The target was a KTSC domain-containing protein from Methylomonas.

Target sequence: MQMQAVKSSTIEVVGYDKDSRKMRVAFKDRPVQEFCHVPEQLFSDFLKARSKNRFYKRHLQNLFPC

Starting nanobody, numbered sequentially: QVQLVESGGGLVQAGGSLRLSCAASGRTSSIKVYGWFRQAPGKEREFVAVVTVIGGYPDYAHSVKGRFTISRDNAKNTVYLQMNSLKPEDTAVYYCAVNARLSSYTSYRYWGQGTQVTVSS

Predicted starting complex, target first:
């Protein structure tokens, strides 16, 4: 999947694959996290969020296991 | 602390419809994601559909997209799976599963006991 840089104090790059519905979040200070069955619109809204870290904690963290 | 009870399974002819329900009880305010999974005999459990509590984002396995619709009743802590245009290959035990912010990240935290769906040709 293609990874893109984002503006965040904690998140460096993110990626999403529409076909597999997988999302990856690469943190500046932690291992890469992978998420499965992630709705495409949820990823789109993550990219629009003012605080990517707050969005991550609210909508993604520990919610989409593989 | 979350209990899930599936209902609505049964025997149906190909082309028919069924509506599955999953009622959640216990610490339901902590639930953030509802999912449906299914397992046919001799196969691995596979993803069917998901919906988020915050934002209401739905998603579907490619094999059911356009035929199945996941929905949720906020007041009843219940998620539904409307299954239309059913095919023999949809035959499986269907499981409801949820995740909550409180659980560790390994798998969906809470699972129902499953409801059998059988589609005859």
């Amino acid at each position: 999947m293609q990874m893109q840089a984002v503006k965040s104090s904690t998140i460096e790059v993110v990626g999403y694959d529409k076909d597999s519905r997988k999302m990856r979040v690469a943190f500046k200070d932690r291992p890469v996290q992978e998420f499965c069955h992630v709705p495409e619109q949820l990823f789109s809204d993550f990219l629009k969020a003012r605080s990517k870290n707050r969005f991550y904690k609210r909508h993604l963290q520990n919610l989409f296991p593989c | 602390q979350v209990q899930l009870v599936e209902s609505g399974g049964g025997l149906v002819q190909a082309g028919g419809s069924l509506r599955l329900s999953c009622a959640a009880s216990g610490r339901t305010s902590s639930i953030k994601v509802y999912g449906w999974f299914r397992q046919a005999p001799g196969k691995e459990r596979e993803f069917v559909a998901v919906v988020t509590v915050i934002g209401g984002y739905p998603d579907y396995a490619h094999s059911v997209k356009g035929r199945f619709t996941i929905s949720r009743d906020n007041a009843k802590n219940t998620v539904y799976l409307q299954m239309n245009s059913l095919k023999p290959e949809d035959t499986a035990v269907y499981y409801c599963a949820v995740n909550a912010r409180l659980s560790s990240y390994t798998s969906y935290r809470y699972w129902g006991q499953g409801t059998q769906v059988t589609v005859s040709s």

Structures and outcomes alike came from computation, with nothing measured at the bench.

## Design 1: R101E

R101E, in the binder's CDR3, left predicted binding essentially unchanged. The arginine had hydrogen-bonded to the backbone of target R58, whereas glutamate made no lasting contact, so that bond appeared dispensable. The starting sequence remained the working design.

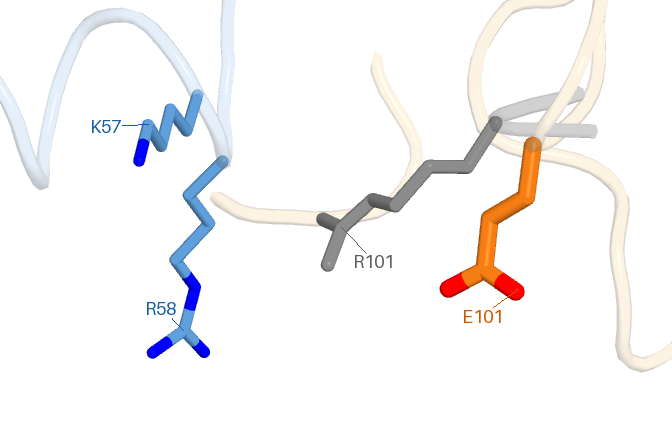
R101E near target K57 and R58, with the old side chain gray, the new one orange and target residues blue. Each close-up shows one of several predicted models, with close polar atoms joined by dashes; the description keeps to bonds found in a majority of the models.

## Design 2: Y105F

With Y105F in CDR3, the modelled interface neither improved nor deteriorated. Both rings only grazed target P65, suggesting that the tyrosine hydroxyl contributed little. Y105 stayed.

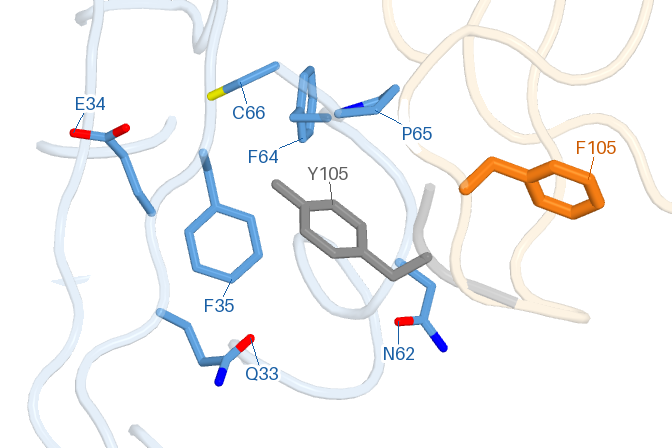
Y105F with target E34, F64, P65 and their neighbors.

## Design 3: Y57E+D59S+R101Y

Y57E+D59S+R101Y was predicted to destabilize the complex severely and was discarded. In CDR2, Y57 had lain against target P39, Q41, L42 and D45, hydrogen-bonding to the last, while D59 formed a salt bridge with target R21. The variant could not be placed reliably. Losing the ring and the salt bridge while bringing a negative charge toward target D45 was a plausible cause, although the replacements were not separated.

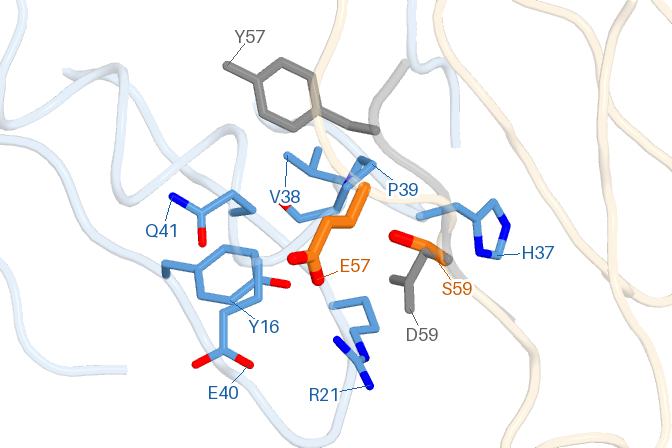
D59S and Y57E laid onto the earlier pose, near target R21, P39 and Q41.

## Design 4: S107H

S107H, in CDR3, made no appreciable difference to expected affinity and was not kept. Like serine, histidine only brushed target P65, so its larger ring found no new partner.

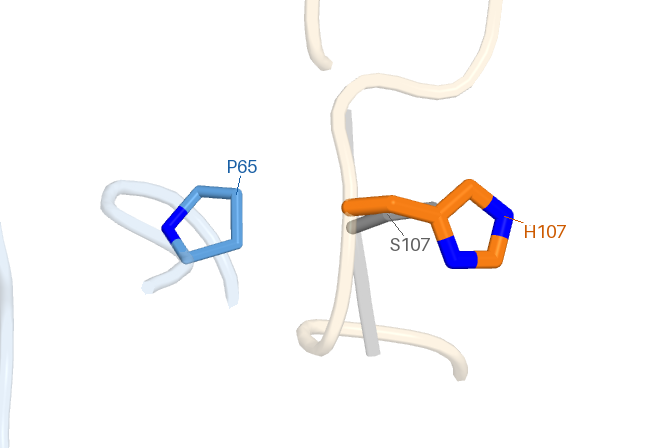
S107H beside target P65.

## Design 5: Y57T+R101N+S107D

By the model, Y57T+R101N+S107D was far less likely to bind, and it was dropped. No dependable binding geometry emerged. Threonine was probably too short to cover target P39 and L42 and reach D45 as tyrosine had, though the two CDR3 replacements may also have contributed.

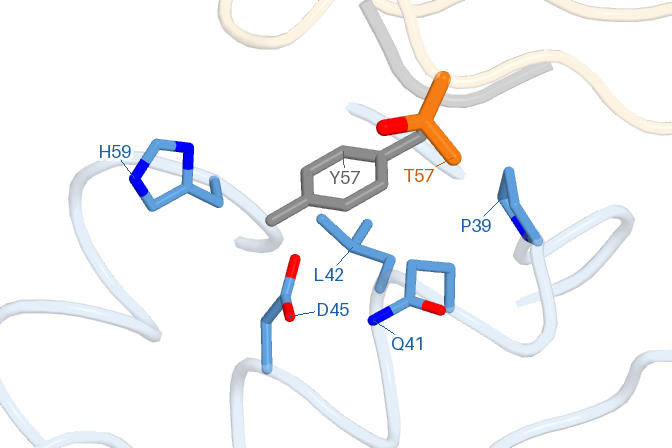
Y57T among target P39, Q41, L42, D45 and H59.

## Design 6: K32F+V50W+N99M

K32F+V50W+N99M, spanning all three CDRs, was predicted to diminish binding sharply and was set aside. K32 had rested on target L63, N99 had hydrogen-bonded to that residue's backbone, and V50 had sat just within reach of target H37, P39 and F64. The variant's placement was uncertain. Tryptophan may have crowded the interface, and methionine lacked asparagine's hydrogen-bonding amide.

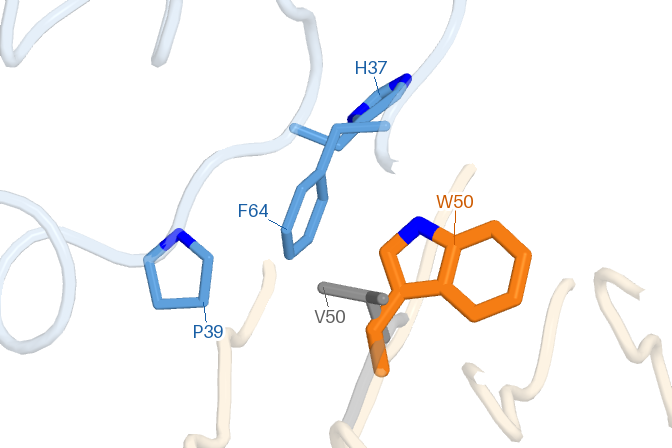
V50W near target H37, P39 and F64.

## Design 7: K32R

K32R, in CDR1, was expected to enhance affinity. Arginine preserved the positive charge and lay against target L63 as lysine had, while binder T52 lost its packing against target F64. These contacts did not explain the gain. K32R entered the working design.

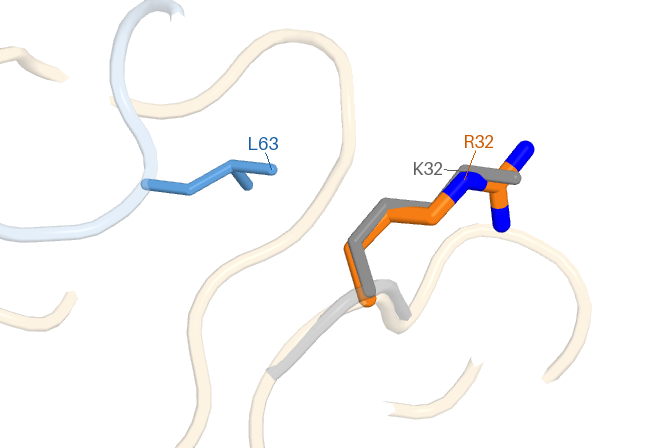
K32R beside target L63.

## Design 8: V50F+I54S+A100W

The modelled interface deteriorated greatly with V50F+I54S+A100W, which was not retained. Position 50 exchanged target P39 for F64, S54 kept the packing against target R58 but met H59 through a backbone hydrogen bond, and W100 found no stable partner. The binder shifted, separating its F47 from target H37 and costing its D59 the packing against target R21. Added bulk may have forced this movement.

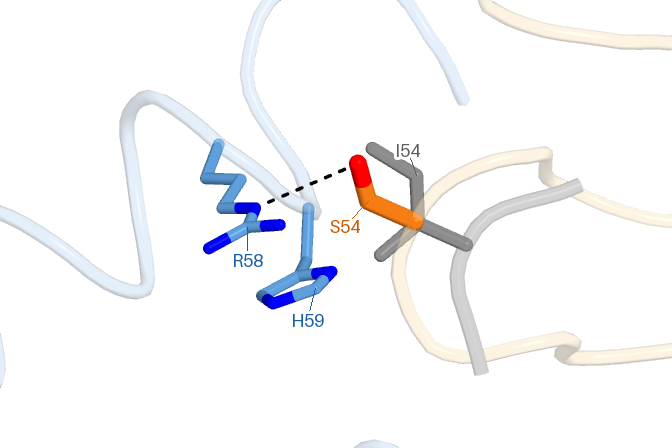
I54S with target R58 and H59.

## Design 9: A100V

A100V, in CDR3, was predicted to stabilize the complex and joined K32R in the working design. Valine, like alanine, scarcely reached target L63. Elsewhere, binder T52 regained target F64, and binder Y105 lost a hydrogen bond to the backbone of target E34. The benefit was perhaps indirect, with the branched side chain adjusting the loop's shape.

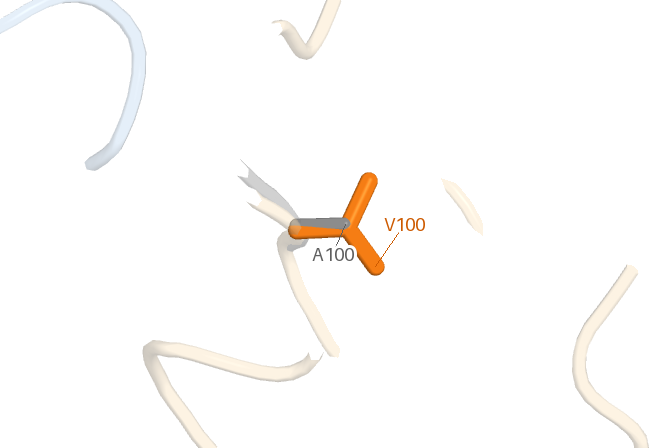
A100V, with no target residue close enough to be drawn.

## Design 10: S103P+S107T+Y108L

S103P+S107T+Y108L, all in CDR3, was expected to reduce affinity and was left behind. T107 packed against target N62 and hydrogen-bonded to its backbone, and binder R101 gained bonds to the backbone of target K57 and Q61. However, neither P103 nor L108 held a contact. Removing the Y108 ring from target P65, or constraining the loop with proline, may have outweighed the additions.

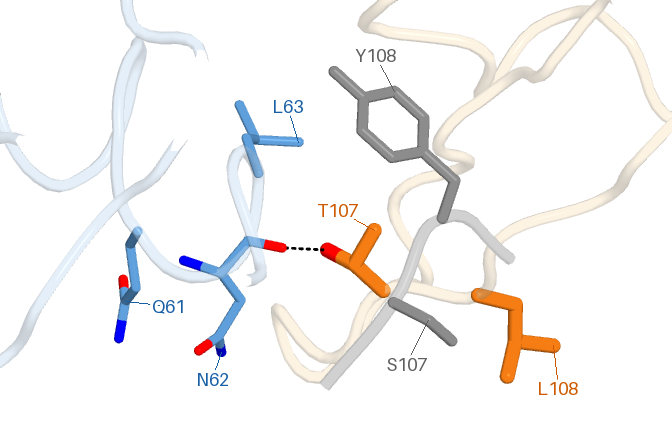
S107T and Y108L near target Q61, N62 and L63, with the old binder laid onto the new pose.

## Design 11: V33F

The CDR1 replacement V33F made the nanobody much less likely to bind, by the model. Valine had nestled against target L63 and F64, but the variant had no reliable position on the target. Since both side chains are hydrophobic, excess size was the likely problem. V33 was retained.

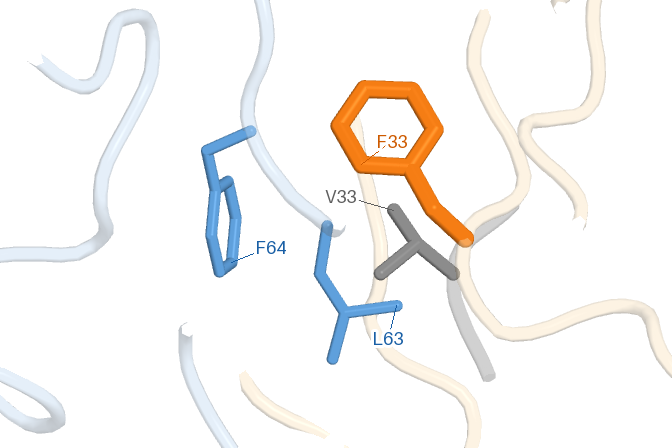
V33F beside target L63 and F64.

## Design 12: V50R

V50R, in CDR2, was predicted to destabilize the complex greatly and was rejected. Valine had packed against target P39 in the working design, whereas arginine yielded no trustworthy arrangement. A long, charged side chain probably fitted poorly at this nonpolar contact.

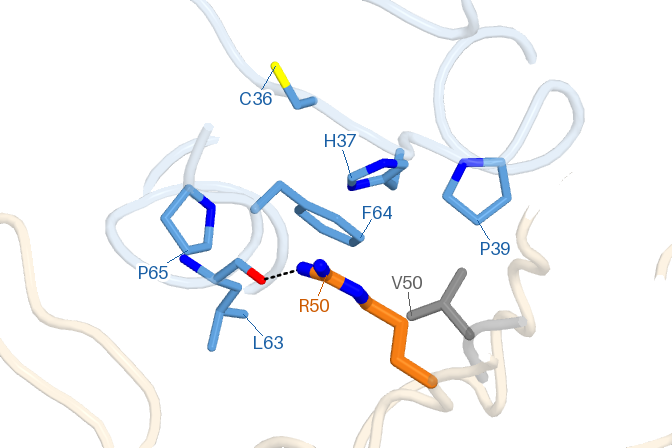
V50R with target H37, P39, F64 and their neighbors.

## Design 13: V50D

V50D was expected to reduce affinity steeply, so valine again stayed. The model could not settle on a placement. Aspartate is much smaller than arginine, so bulk alone could hardly explain both results. The site beside target P39 seemed to need a residue both compact and nonpolar.

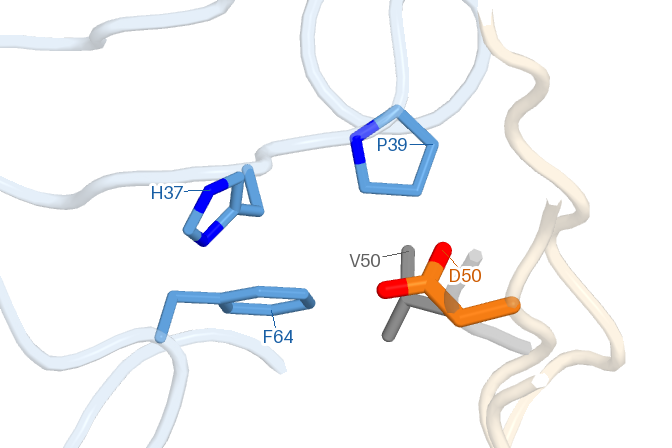
V50D near target H37, P39 and F64.

## Design 14: N99L

N99L, in CDR3, was predicted to diminish binding markedly and was not adopted. Leucine kept the packing against target L63 and added P65, but binder V33 lost target F64 and binder Y108 lost P65. Unlike asparagine, leucine could offer the nearby target backbone no side-chain hydrogen bond, which suggested that polarity mattered here.

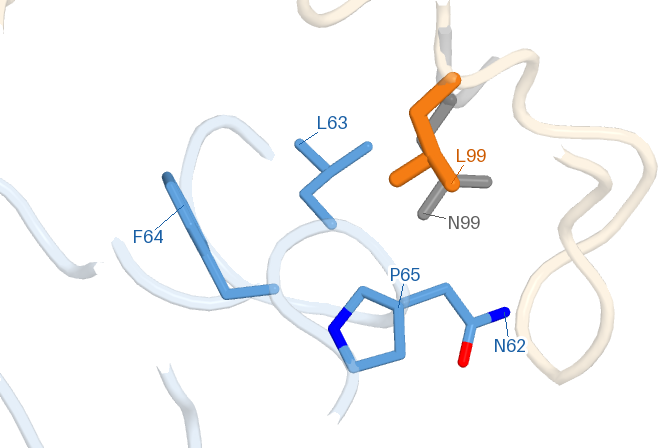
N99L alongside target N62, L63, F64 and P65.

## Design 15: P58I

With P58I in CDR2, the modelled interface improved, and the working design became K32R+P58I+A100V. Both residues merely skimmed target P39, so the contacts offered no explanation. Releasing proline's backbone constraint may have helped the flanking binder residues Y57 and D59 to settle.

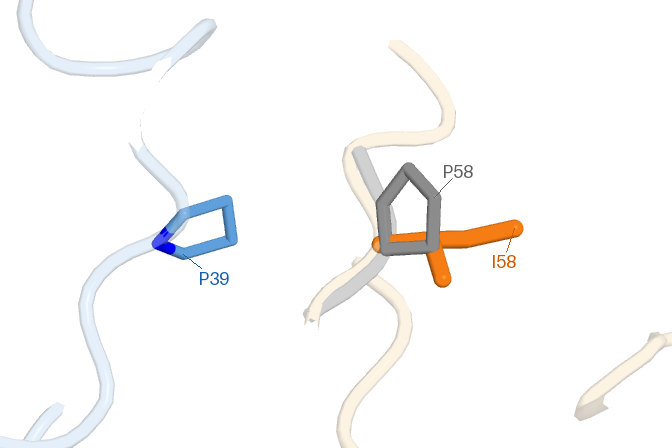
P58I beside target P39.

## Design 16: T52V+T106V+S107W

T52V+T106V+S107W was expected to reduce affinity drastically and went no further. In CDR2, V52 packed against target P39 and F64, where threonine had made only glancing contacts. In CDR3, V106 had no steady partner, while W107 engaged target N62 and P65. Meanwhile, binder I54 lost its packing against target R58, and binder Y108 lost P65. The new contacts may have displaced more useful ones.

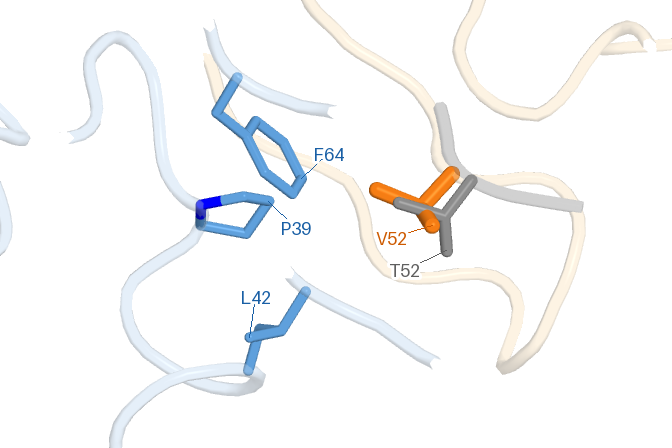
T52V among target P39, L42 and F64.

## Design 17: N99D+S107A+Y108K

N99D+S107A+Y108K was predicted to boost binding, and all three CDR3 replacements entered the working design. The hydrogen bond from position 99 moved from the backbone of target L63 to that of F64. A107 packed against target N62, while K108 gave up tyrosine's contact with target P65.

Binder R101 gained hydrogen bonds to the backbone of target K57, R58 and Q61, but these had also appeared in design 16 and so did not guarantee improvement. The loop may have fitted better as a whole, and no single replacement could be credited.

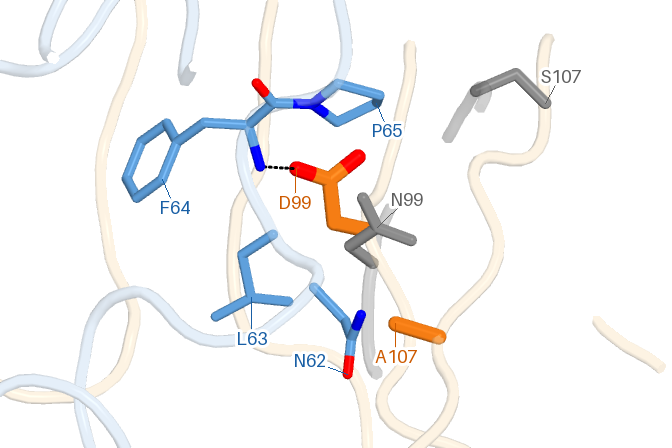
N99D and S107A alongside target N62, L63, F64 and P65.

## Design 18: V50Q+Y57H+T106N

Under V50Q+Y57H+T106N, the modelled interface deteriorated severely, and the working design stood. Q50 traded packing against target P39 for F64 and a hydrogen bond to the H37 backbone. H57 preserved most of tyrosine's contacts, including the bond to target D45, and position 106 stayed peripheral. However, binder V33 lost target L63 and F64, and framework F37 lost target H37. A longer, polar residue at position 50 may have disturbed this packing, consistent with the earlier replacements there.

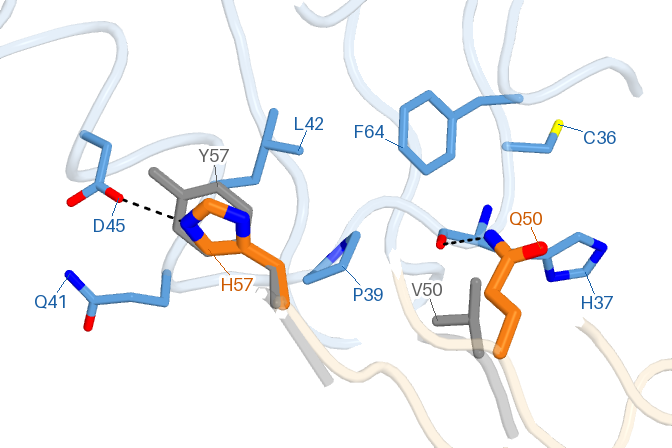
Y57H and V50Q with target H37, P39, Q41, L42, D45 and F64.

## The resulting nanobody

The best design overall was design 17, carrying K32R+P58I+N99D+A100V+S107A+Y108K. By the model, it was far more likely to bind than the starting nanobody, and its interface was predicted with confidence.

Final sequence: QVQLVESGGGLVQAGGSLRLSCAASGRTSSIRVYGWFRQAPGKEREFVAVVTVIGGYIDYAHSVKGRFTISRDNAKNTVYLQMNSLKPEDTAVYYCAVDVRLSSYTAKRYWGQGTQVTVSS

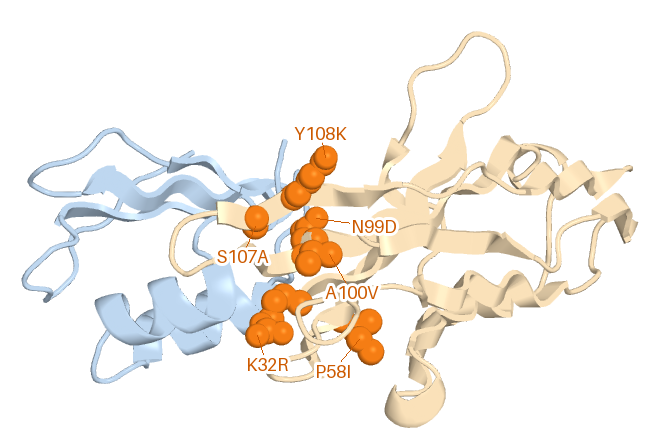
The whole final complex, with the target pale blue, the binder pale orange and side chains that differ from the start as orange spheres.

## What the predictions favored

The predictions favored compact hydrophobic side chains against target P39, L63 and F64, supplied by binder V33 and V50. Around them, framework F37 and F47 met target H37, and binder I54 met target R58 and H59. Binder Y57 covered target P39, Q41 and L42 while bonding to D45, and binder D59 paired its charge with target R21. Positions 54, 57 and 59 seemed worth preserving, although they were only ever replaced in combinations.

Along the target stretch from K57 to P65, the preferred CDR3 offered hydrogen bonds to the backbone, with a short polar residue at 99. Aspartate there was favored in company with A107 and K108. Binder R32, I58 and V100 each helped individually without acquiring new partners of their own.

The predictions argued against an aromatic ring at binder position 33, leucine at 99, and charge, or probably bulk, at 50. Extra contacts were no assurance of a better modelled interface, especially when V33 lost its packing against the target.